# Designing a minibinder for a Sphingobium MarR family regulator

The target is a MarR family winged helix-turn-helix transcriptional regulator from Sphingobium.

Target sequence: MPALDMLLEFYARATRSPMSITDLCLATRASQRTAVRHIERLEKEGMLIRRGDSHDRRRVMLELTPLAVTTLDRFFDDVLASLVHDPP

Starting binder: SEKKKEEVIEQAIEEAEAEVPLDPDGEEEQIELADRAGELLFAELVELYKDEIAGLSEAEKDRVYEEFLPILRKMSKVIVLKYQAKRRAAAQ

The two are predicted to dock like this:
């Protein structure tokens, strides 16, 4: 659940702009320890990338990858096809 | 049950349209409509699962309310947005 919650937080935003780890923890109500674990897993799976600020190493920004966006697009397209099924 | 779920989505959108007077040229009104329809859909989905929730322990209910429902709320908004986009494409 926390990994999906994090992906949906990015996906539902109109701009899908990067978020800091702190912002993501607040938005998903996850502890920082739990959030870091899931972020590392999502990065390994190619769903998130880290973007650093060259002038402020305290700020780690996270962003959805194109793979994550495509995966979520297909997921919700499948959900909608199931919900709006037209009988033969 | 699939047909019933589509009716729930449509009802949520129609109810939101009645609550948010629409200016067809108003971007803010369109955003407000999507937010309201998503909230209405969320409420109906929670109602559909109420019996399963009632069968949970009190600790499990607390986890559902704190962890699962925020996710379902986000999903409900996305479902409304994509449903409306699909309907607009079909009307072309």
């Amino acid at each position: 659940m926390p990994a999906l919650d994090m992906l949906l937080e990015f996906y539902a935003r109109a701009t899908r702009s990067p978020m800091s780890i702190t912002d993501l923890c607040l938005a998903t109500r996850a502890s920082q320890r739990t959030a870091v674990r899931h972020i590392e897993r999502l990065e390994k799976e190619g769903m998130l990338i880290r973007r650093g600020d060259s002038h402020d190493r305290r700020r780690v920004m996270l962003e959805l990858t194109p793979l994550a966006v495509t995966t979520l697009d297909r997921f919700f397209d499948d959900v909608l096809a199931s919900l709006v099924h037209d009988p033969p | 049950s699939e047909k019933k779920k589509e009716e729930v989505i449509e009802q949520a959108i129609e109810e939101a349209e009645a609550e948010v007077p629409l200016d067809p040229d108003g971007e803010e009104e369109q955003i407000e409509l999507a937010d309201r329809a998503g909230e209405l859909l969320f409420a109906e989905l929670v109602e559909l699962y109420k019996d399963e929730i009632a069968g949970l322990s009190e600790a499990e209910k607390d986890r559902v309310y704190e962890e699962f429902l925020p996710i379902l709320r986000k999903m409900s908004k996305v479902i409304v947005l994509k449903y409306q986009a699909k309907r607009r494409a079909a009307a072309q």

Every structure here is computed, and every verdict on binding comes from a prediction of the interface, not a measurement.

## Trial 1: Glu6Lys

What happens when Glu6Lys reverses a charge in the binder's first helix? The starting design, which serves as the reference, has no reliable placement on the target, so Glu6 has no known partners.

Predicted affinity is about the same. The variant's placement is equally uncertain, and the substitution is set aside.

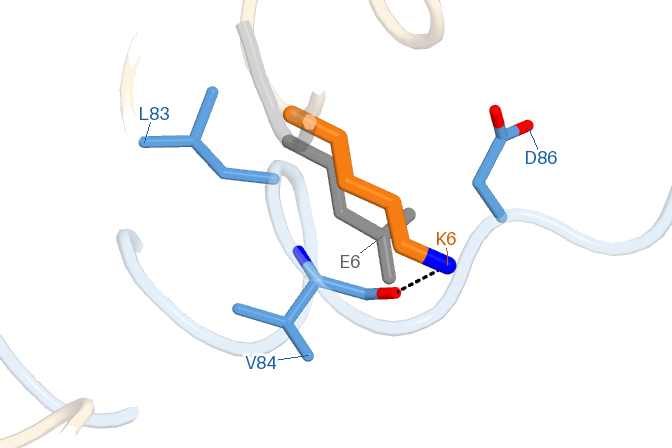
Glu6Lys with target Leu83, Val84 and Asp86, showing the old side chain in gray, the new one in orange and the target's residues in blue. Dashes in these pictures mark polar contacts in a single prediction; some don't hold up in repeat predictions, and the text doesn't count them.

## Trial 2: Lys74Leu

How does the binder respond to Lys74Leu, which trades a charge for a hydrocarbon in its third helix? The contacts of Lys74 cannot be assigned in this reference.

The result is a predicted loss, so lysine stays. Its charge may be useful, but neither design docks reliably enough to show why.

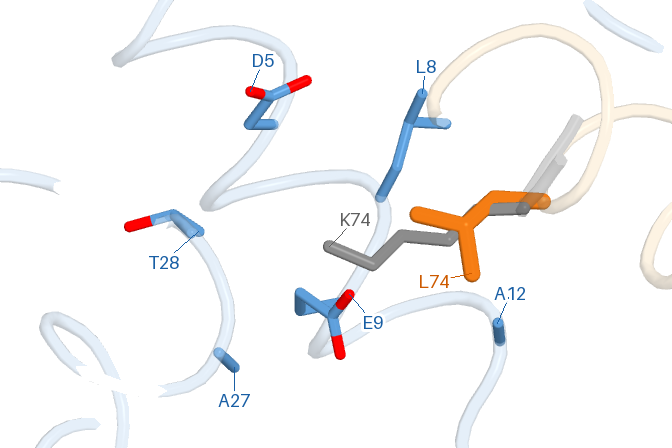
Lys74Leu with target Asp5, Leu8, Glu9 and Ala12.

## Trial 3: Glu2Lys, Ile71Leu and Lys82Ala

What comes of combining Glu2Lys in the binder's first helix with Ile71Leu and Lys82Ala in its third? None of the original residues has established contacts.

The set is predicted to diminish binding and is dropped. With the docking still unresolved, the cost cannot be traced to any one substitution.

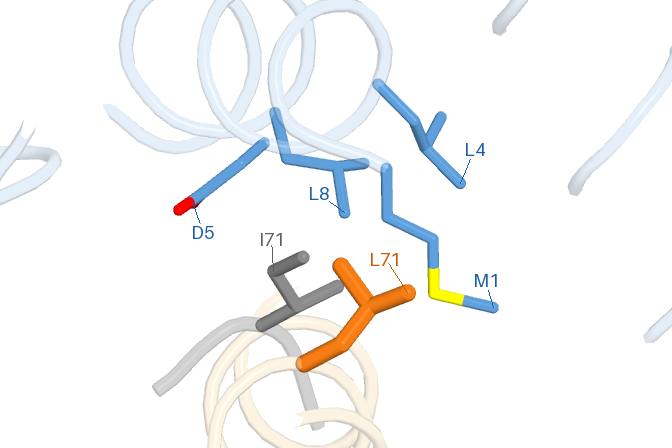
Ile71Leu with target Met1, Leu4, Asp5 and Leu8.

## Trial 4: Leu81Arg

What does Leu81Arg do by placing a long, charged side chain in the binder's third helix? Leu81 has no identifiable partner.

It gives a predicted gain and becomes the reference. The binder now has a credible pose, with Arg81 hydrogen-bonded to the backbone of target Tyr11 and Ala12. Arginine can donate hydrogen bonds to backbone carbonyls, which leucine's side chain cannot. That probably helps position the binder, despite the like charge of target Arg16 nearby.

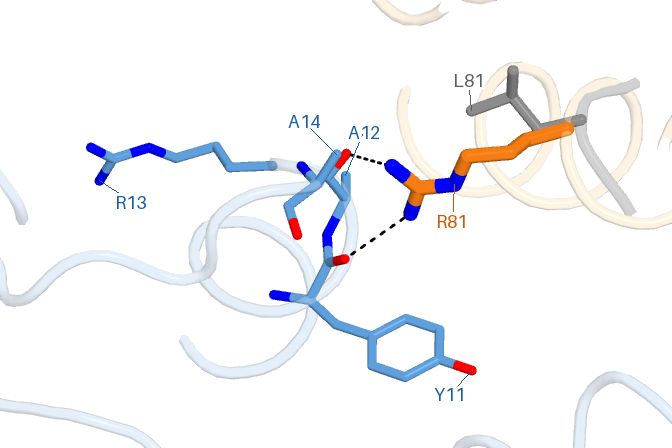
Leu81Arg with target Tyr11, Ala12, Arg13 and Ala14.

## Trial 5: Lys3Leu, Leu41Phe and Glu66Pro

How do Lys3Leu, Leu41Phe and Glu66Pro fare, one in each binder helix? Lys3 and Leu41 make no consistent contact, and Glu66 only grazes target Arg29.

Predicted affinity is higher, and all three are kept. Binder Phe41 brushes target Leu83, while Leu3 and Pro66 have no regular partners. Elsewhere, binder Met75 settles against target Leu8, and binder Arg81 gives up its bond to target Tyr11. Better hydrophobic packing may be responsible, though no single substitution can take the credit.

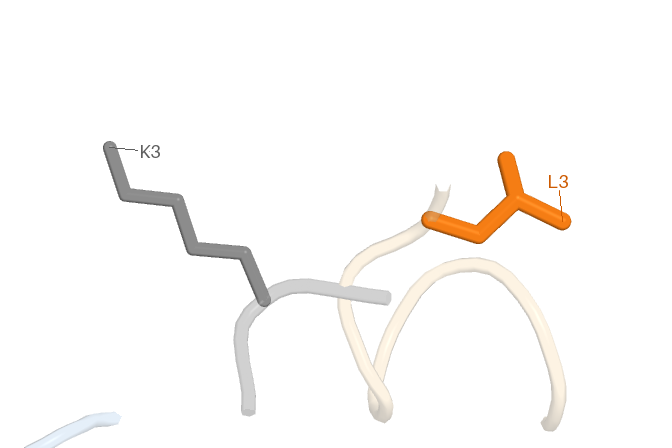
Lys3Leu, with the old binder laid onto the new pose and no target residue near enough to draw.

## Trial 6: Ile71Val

What is the effect of shortening a side chain by one carbon with Ile71Val? Binder Ile71 rests against target Met1, Leu4 and Asp5.

The substitution is predicted to be tolerated, with no advantage, so isoleucine remains. Valine keeps the same partners, and binder Lys4 picks up a contact with target Asp86. Either of these branched hydrophobic residues seems able to cover the patch.

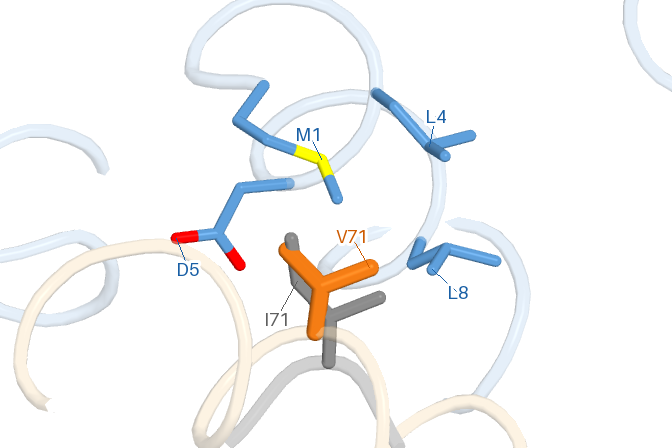
Ile71Val with target Met1, Leu4, Asp5 and Leu8.

## Trial 7: Ile79Arg

What follows when Ile79Arg puts a charge into the binder's third helix? Ile79 lies against target Phe76 and Val79.

The predicted loss is large, and the reference is unchanged. The variant no longer docks convincingly. A likely reason is that this nonpolar surface suits isoleucine's compact hydrocarbon but offers nothing to compensate for burying arginine's charge.

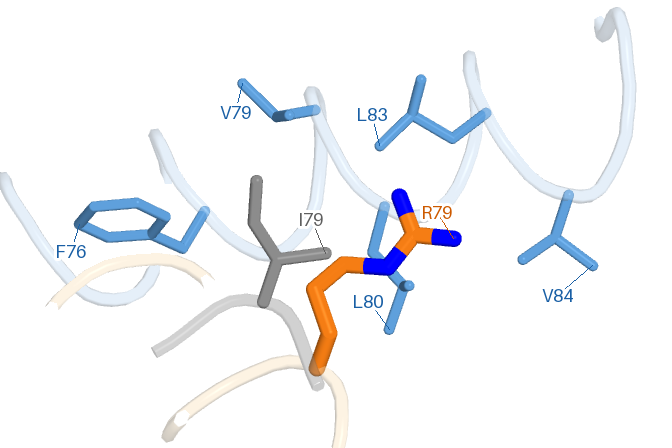
Ile79Arg, with the variant laid onto the earlier design's pose beside target Phe76, Val79, Leu80 and Leu83.

## Trial 8: Glu6Lys

How does Glu6Lys behave in the current reference? Binder Glu6 now sits against target Val84, and its backbone forms a hydrogen bond with that of target Leu83.

This time it is predicted to boost binding greatly, and it is carried forward. The pose shifts, leaving Lys6 without a steady partner. Binder Lys5 leaves target Leu83, and binder Lys82 loses a hydrogen bond to target Tyr11. Leu33 and Arg36 of the binder's second helix now pack against target Leu83, with Arg36 also bonding to its backbone.

The benefit therefore appears indirect, arising from the new arrangement. The same substitution made no difference in the starting design, so its value depends on the surrounding sequence.

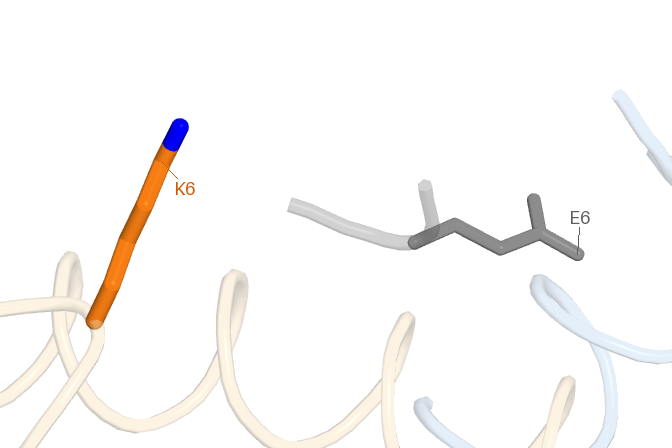
Glu6Lys, with the old binder laid onto the new pose and no target residue within drawing range.

## Trial 9: Pro70His, Ile79Tyr and Tyr83Ile

What results from Pro70His, Ile79Tyr and Tyr83Ile, all in the binder's third helix? Pro70 skims target Asp5, Ile79 meets target Phe76, Val79 and Leu80, and Tyr83 covers target Leu80 and Val84.

By the model, this variant is far less likely to bind, and it is discarded. Binder His70 hydrogen-bonds to target Asp5 and touches Arg29. Binder Tyr79 exchanges target Phe76 for Leu83, while binder Ile83 loses regular contact altogether.

Binder Lys74 and Lys82 gain hydrogen bonds, but binder Leu40, Ile71 and Lys74 each lose some packing. The added polar contacts apparently cannot make up for a poorer fit.

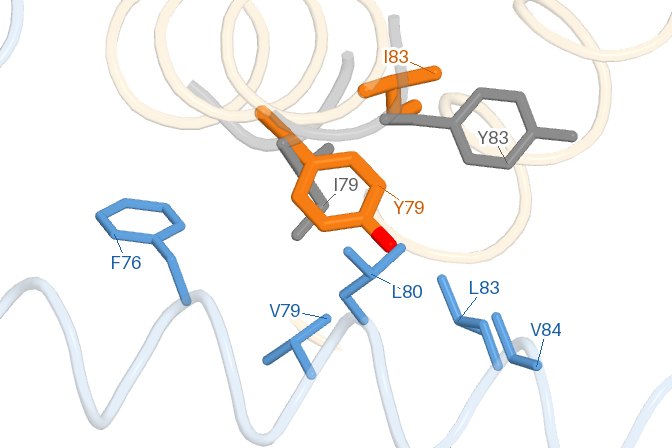
Ile79Tyr and Tyr83Ile with target Phe76, Val79, Leu80, Leu83 and Val84.

## Trial 10: Asp23Glu, Tyr49Phe and Lys86Phe

Where do Asp23Glu, Tyr49Phe and Lys86Phe leave the binder? Asp23 lies in a loop with no steady target contact. Tyr49, in the second helix, rests on target Met1, and Lys86, in the third, just reaches target Leu80.

Together they are predicted to be advantageous, making this the new reference. Binder Glu23 stays out of contact, Phe49 keeps target Met1, and Phe86 packs against target Val84. Binder Ile79 loses target Phe76, and a salt bridge from binder Lys82 to target Asp73 disappears. Matching nonpolar rings to nonpolar partners plausibly outweighs these losses, although the substitutions are not tested separately.

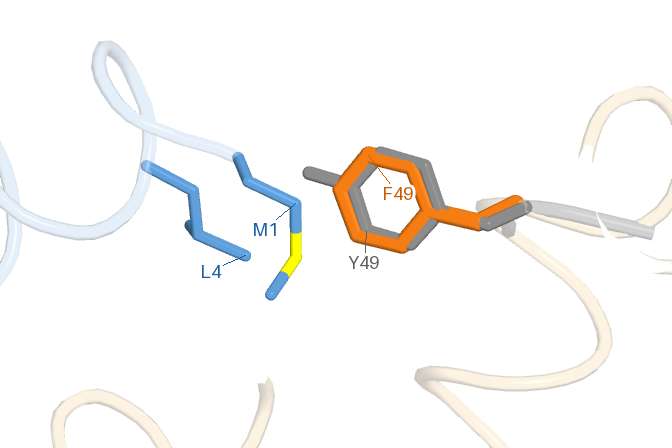
Tyr49Phe with target Met1 and Leu4.

## Trial 11: Leu40Tyr, Phe41Val and Val78Met

What happens when Leu40Tyr, Phe41Val and Val78Met resize hydrophobic side chains in the binder's second and third helices? Leu40 touches target Val79, Phe41 spans target Phe75, Phe76 and Val79, and Val78 sits against target Tyr11, Ala12 and Phe76.

Predicted affinity is much lower, and none is kept. Binder Tyr40 adds target Leu83 and Met78 retains the old partners, but Val41 falls out of contact. Binder Lys74 loses target Ala12, and binder Ile79 swaps target Leu80 for Phe76. The missing ring at position 41 is a plausible cause, though the other substitutions may contribute.

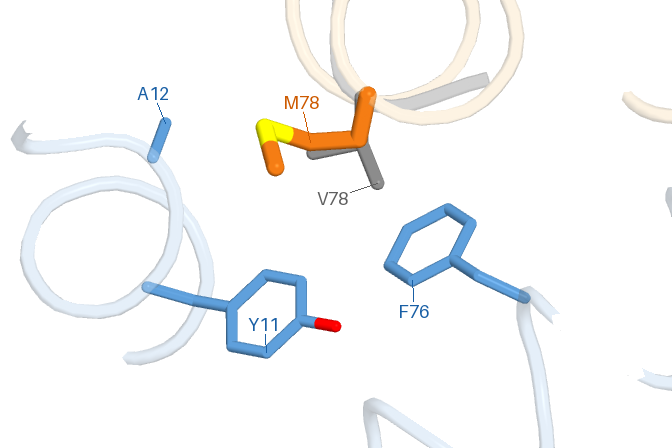
Val78Met with target Tyr11, Ala12 and Phe76.

## Trial 12: Leu33Met, Ala37His and Ile79Val

How does the interface take Leu33Met, Ala37His and Ile79Val? In the binder's second helix, Leu33 presses on target Leu83 and Ala37 lightly touches it. Binder Ile79 contacts target Val79 and Leu80.

The combination is predicted to be severely damaging and is rejected. No dependable pose remains. Histidine might crowd target Leu83 while valine underfills the neighboring space, but both explanations are conjecture.

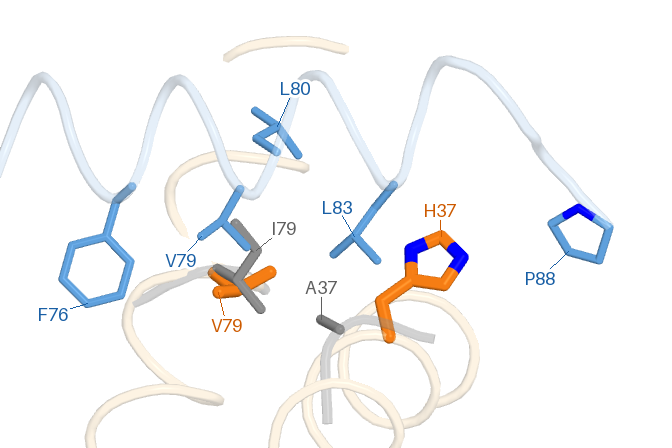
Ile79Val and Ala37His with target Phe76, Val79, Leu80 and Leu83.

## Trial 13: Glu27Ala, Leu69Val and Val80Leu

What do Glu27Ala in the binder's second helix and Leu69Val and Val80Leu in its third contribute? None of the original residues consistently touches the target.

Predicted binding is essentially unchanged, and the reference stands. The replacements also stay clear of the target, which probably explains the neutral result.

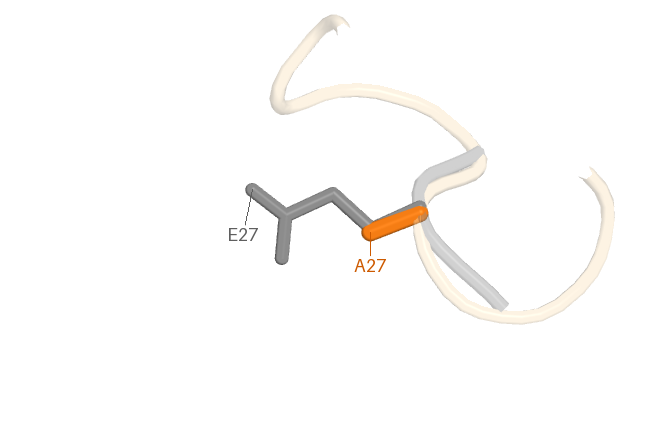
Glu27Ala, with no target residue close enough to show.

## Trial 14: Glu44Ser

What changes when Glu44Ser replaces an acid with a small polar residue in the binder's second helix? Glu44 makes glancing contact with target Phe75.

The model predicts neither gain nor loss, so glutamate is retained. Serine has no regular contact, suggesting that the original light touch is worth little.

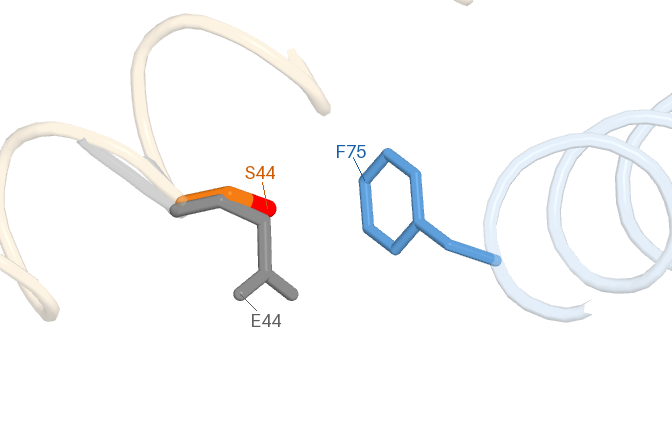
Glu44Ser with target Phe75.

## Trial 15: Arg36Ile, Pro70Asn and Ile71Tyr

How do Arg36Ile, Pro70Asn and Ile71Tyr affect the complex? Binder Arg36 lies against target Leu83 and hydrogen-bonds to its backbone. Binder Pro70 grazes target Asp5, and Ile71 nestles among target Met1, Leu4, Asp5 and Leu8.

They bring a steep predicted loss and are not adopted. The binder's placement becomes uncertain. Isoleucine cannot supply arginine's side-chain hydrogen bond, and tyrosine may be too bulky for a site that accepts isoleucine or valine. Losing proline could also alter the helix.

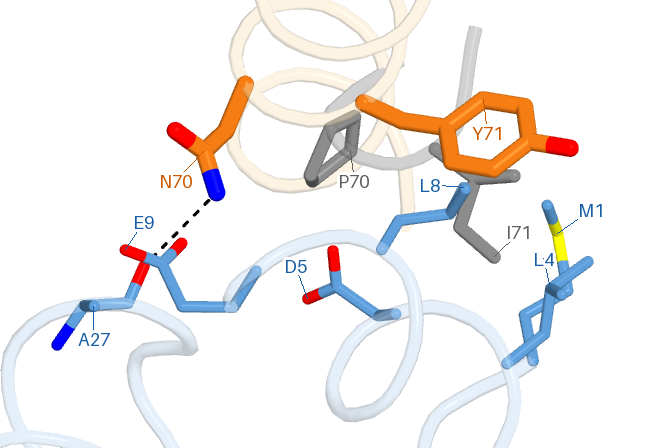
Ile71Tyr and Pro70Asn with target Met1, Leu4, Asp5 and Leu8.

## Trial 16: Phe41Trp, Phe49Tyr and Tyr83Val

What comes of changing the binder's aromatic residues with Phe41Trp, Phe49Tyr and Tyr83Val? Phe41 contacts target Phe75, Phe76 and Val79, Phe49 rests on target Met1, and Tyr83 lies over target Leu80 and Val84.

These are predicted to diminish binding sharply, so the reference holds. Binder Trp41 misses target Phe75, Tyr49 keeps target Met1, and Val83 scarcely reaches target Leu80. Binder Leu45 gains target Met1, but binder Ile79 loses target Val79. Thinner coverage of the hydrophobic surface is the likely problem, and the larger ring at position 41 does not extend it.

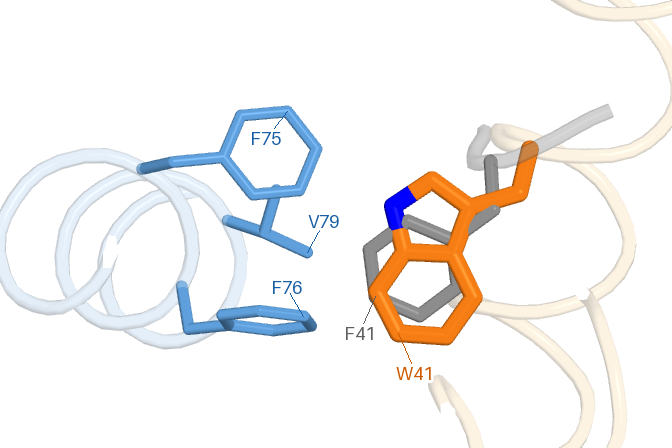
Phe41Trp with target Phe75, Phe76 and Val79.

## Trial 17: Pro70Asn, Lys74His and Lys77Tyr

How does the binder's third helix respond to Pro70Asn, Lys74His and Lys77Tyr? Pro70 and Lys77 lightly touch target Asp5 and Ala12, respectively. Lys74 forms salt bridges with target Asp5 and Glu9 while lying along Leu8, Glu9 and Ala12.

The variant is much less likely to bind, by the model, and is set aside. It has no trustworthy pose. Histidine is shorter than lysine and mostly uncharged, so it probably cannot maintain the salt bridges. That agrees with the predicted loss for Lys74Leu, though the other substitutions may share the blame.

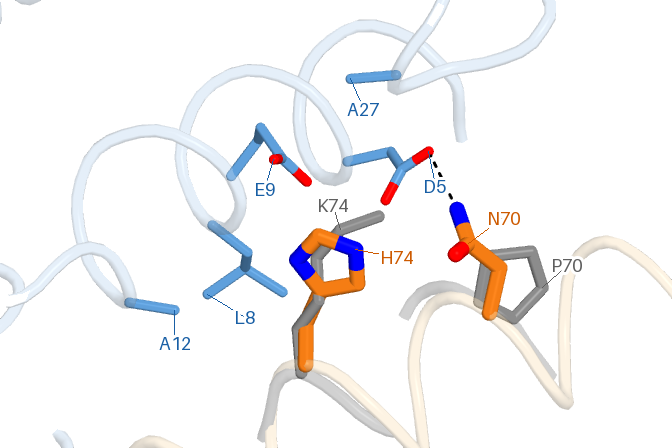
Lys74His and Pro70Asn with target Asp5, Leu8, Glu9 and Ala12.

## The best design and what the target favors

The best design is the reference from trial 10, which carries Lys3Leu, Glu6Lys, Asp23Glu, Leu41Phe, Tyr49Phe, Glu66Pro, Leu81Arg and Lys86Phe. Its predicted affinity is far higher than that of the starting design, and its interface is modelled with confidence.

Final binder: SELKKKEVIEQAIEEAEAEVPLEPDGEEEQIELADRAGELFFAELVELFKDEIAGLSEAEKDRVYPEFLPILRKMSKVIVRKYQAFRRAAAQ

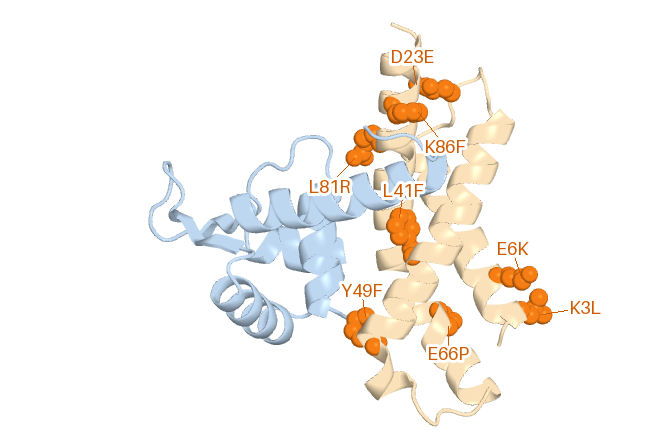
The whole final complex, with the target pale blue, the binder pale orange and the side chains that differ from the start as orange spheres.

The predictions favor broad hydrophobic coverage by the binder's second and third helices. Binder Phe41 and Met75 meet target Phe75 and Phe76, while binder Val78 fits against target Tyr11, Ala12 and Phe76. Binder Leu33, Leu40 and Ile79 cover target Val79, Leu80 and Leu83, and the rings of binder Tyr83 and Phe86 reach target Val84. Around target Met1, the binder uses Phe49, Phe68 and position 71, where isoleucine or valine serves.

Long, positively charged side chains supply the polar contacts. Binder Lys74 pairs with target Asp5 and Glu9, and binder Lys82 with target Asp77. Binder Arg36 and Arg81 bond to the backbone of target Leu83 and Ala12, respectively. Binder Lys6 is also favored, apparently through its effect on the pose.

The predictions argue most directly against arginine at binder position 79 and leucine at 74. Evidence from combined substitutions is less certain, but it discourages resizing binder Phe41, shrinking Tyr83, putting bulky rings at 37, 71 or 79, and replacing Arg36 or Pro70.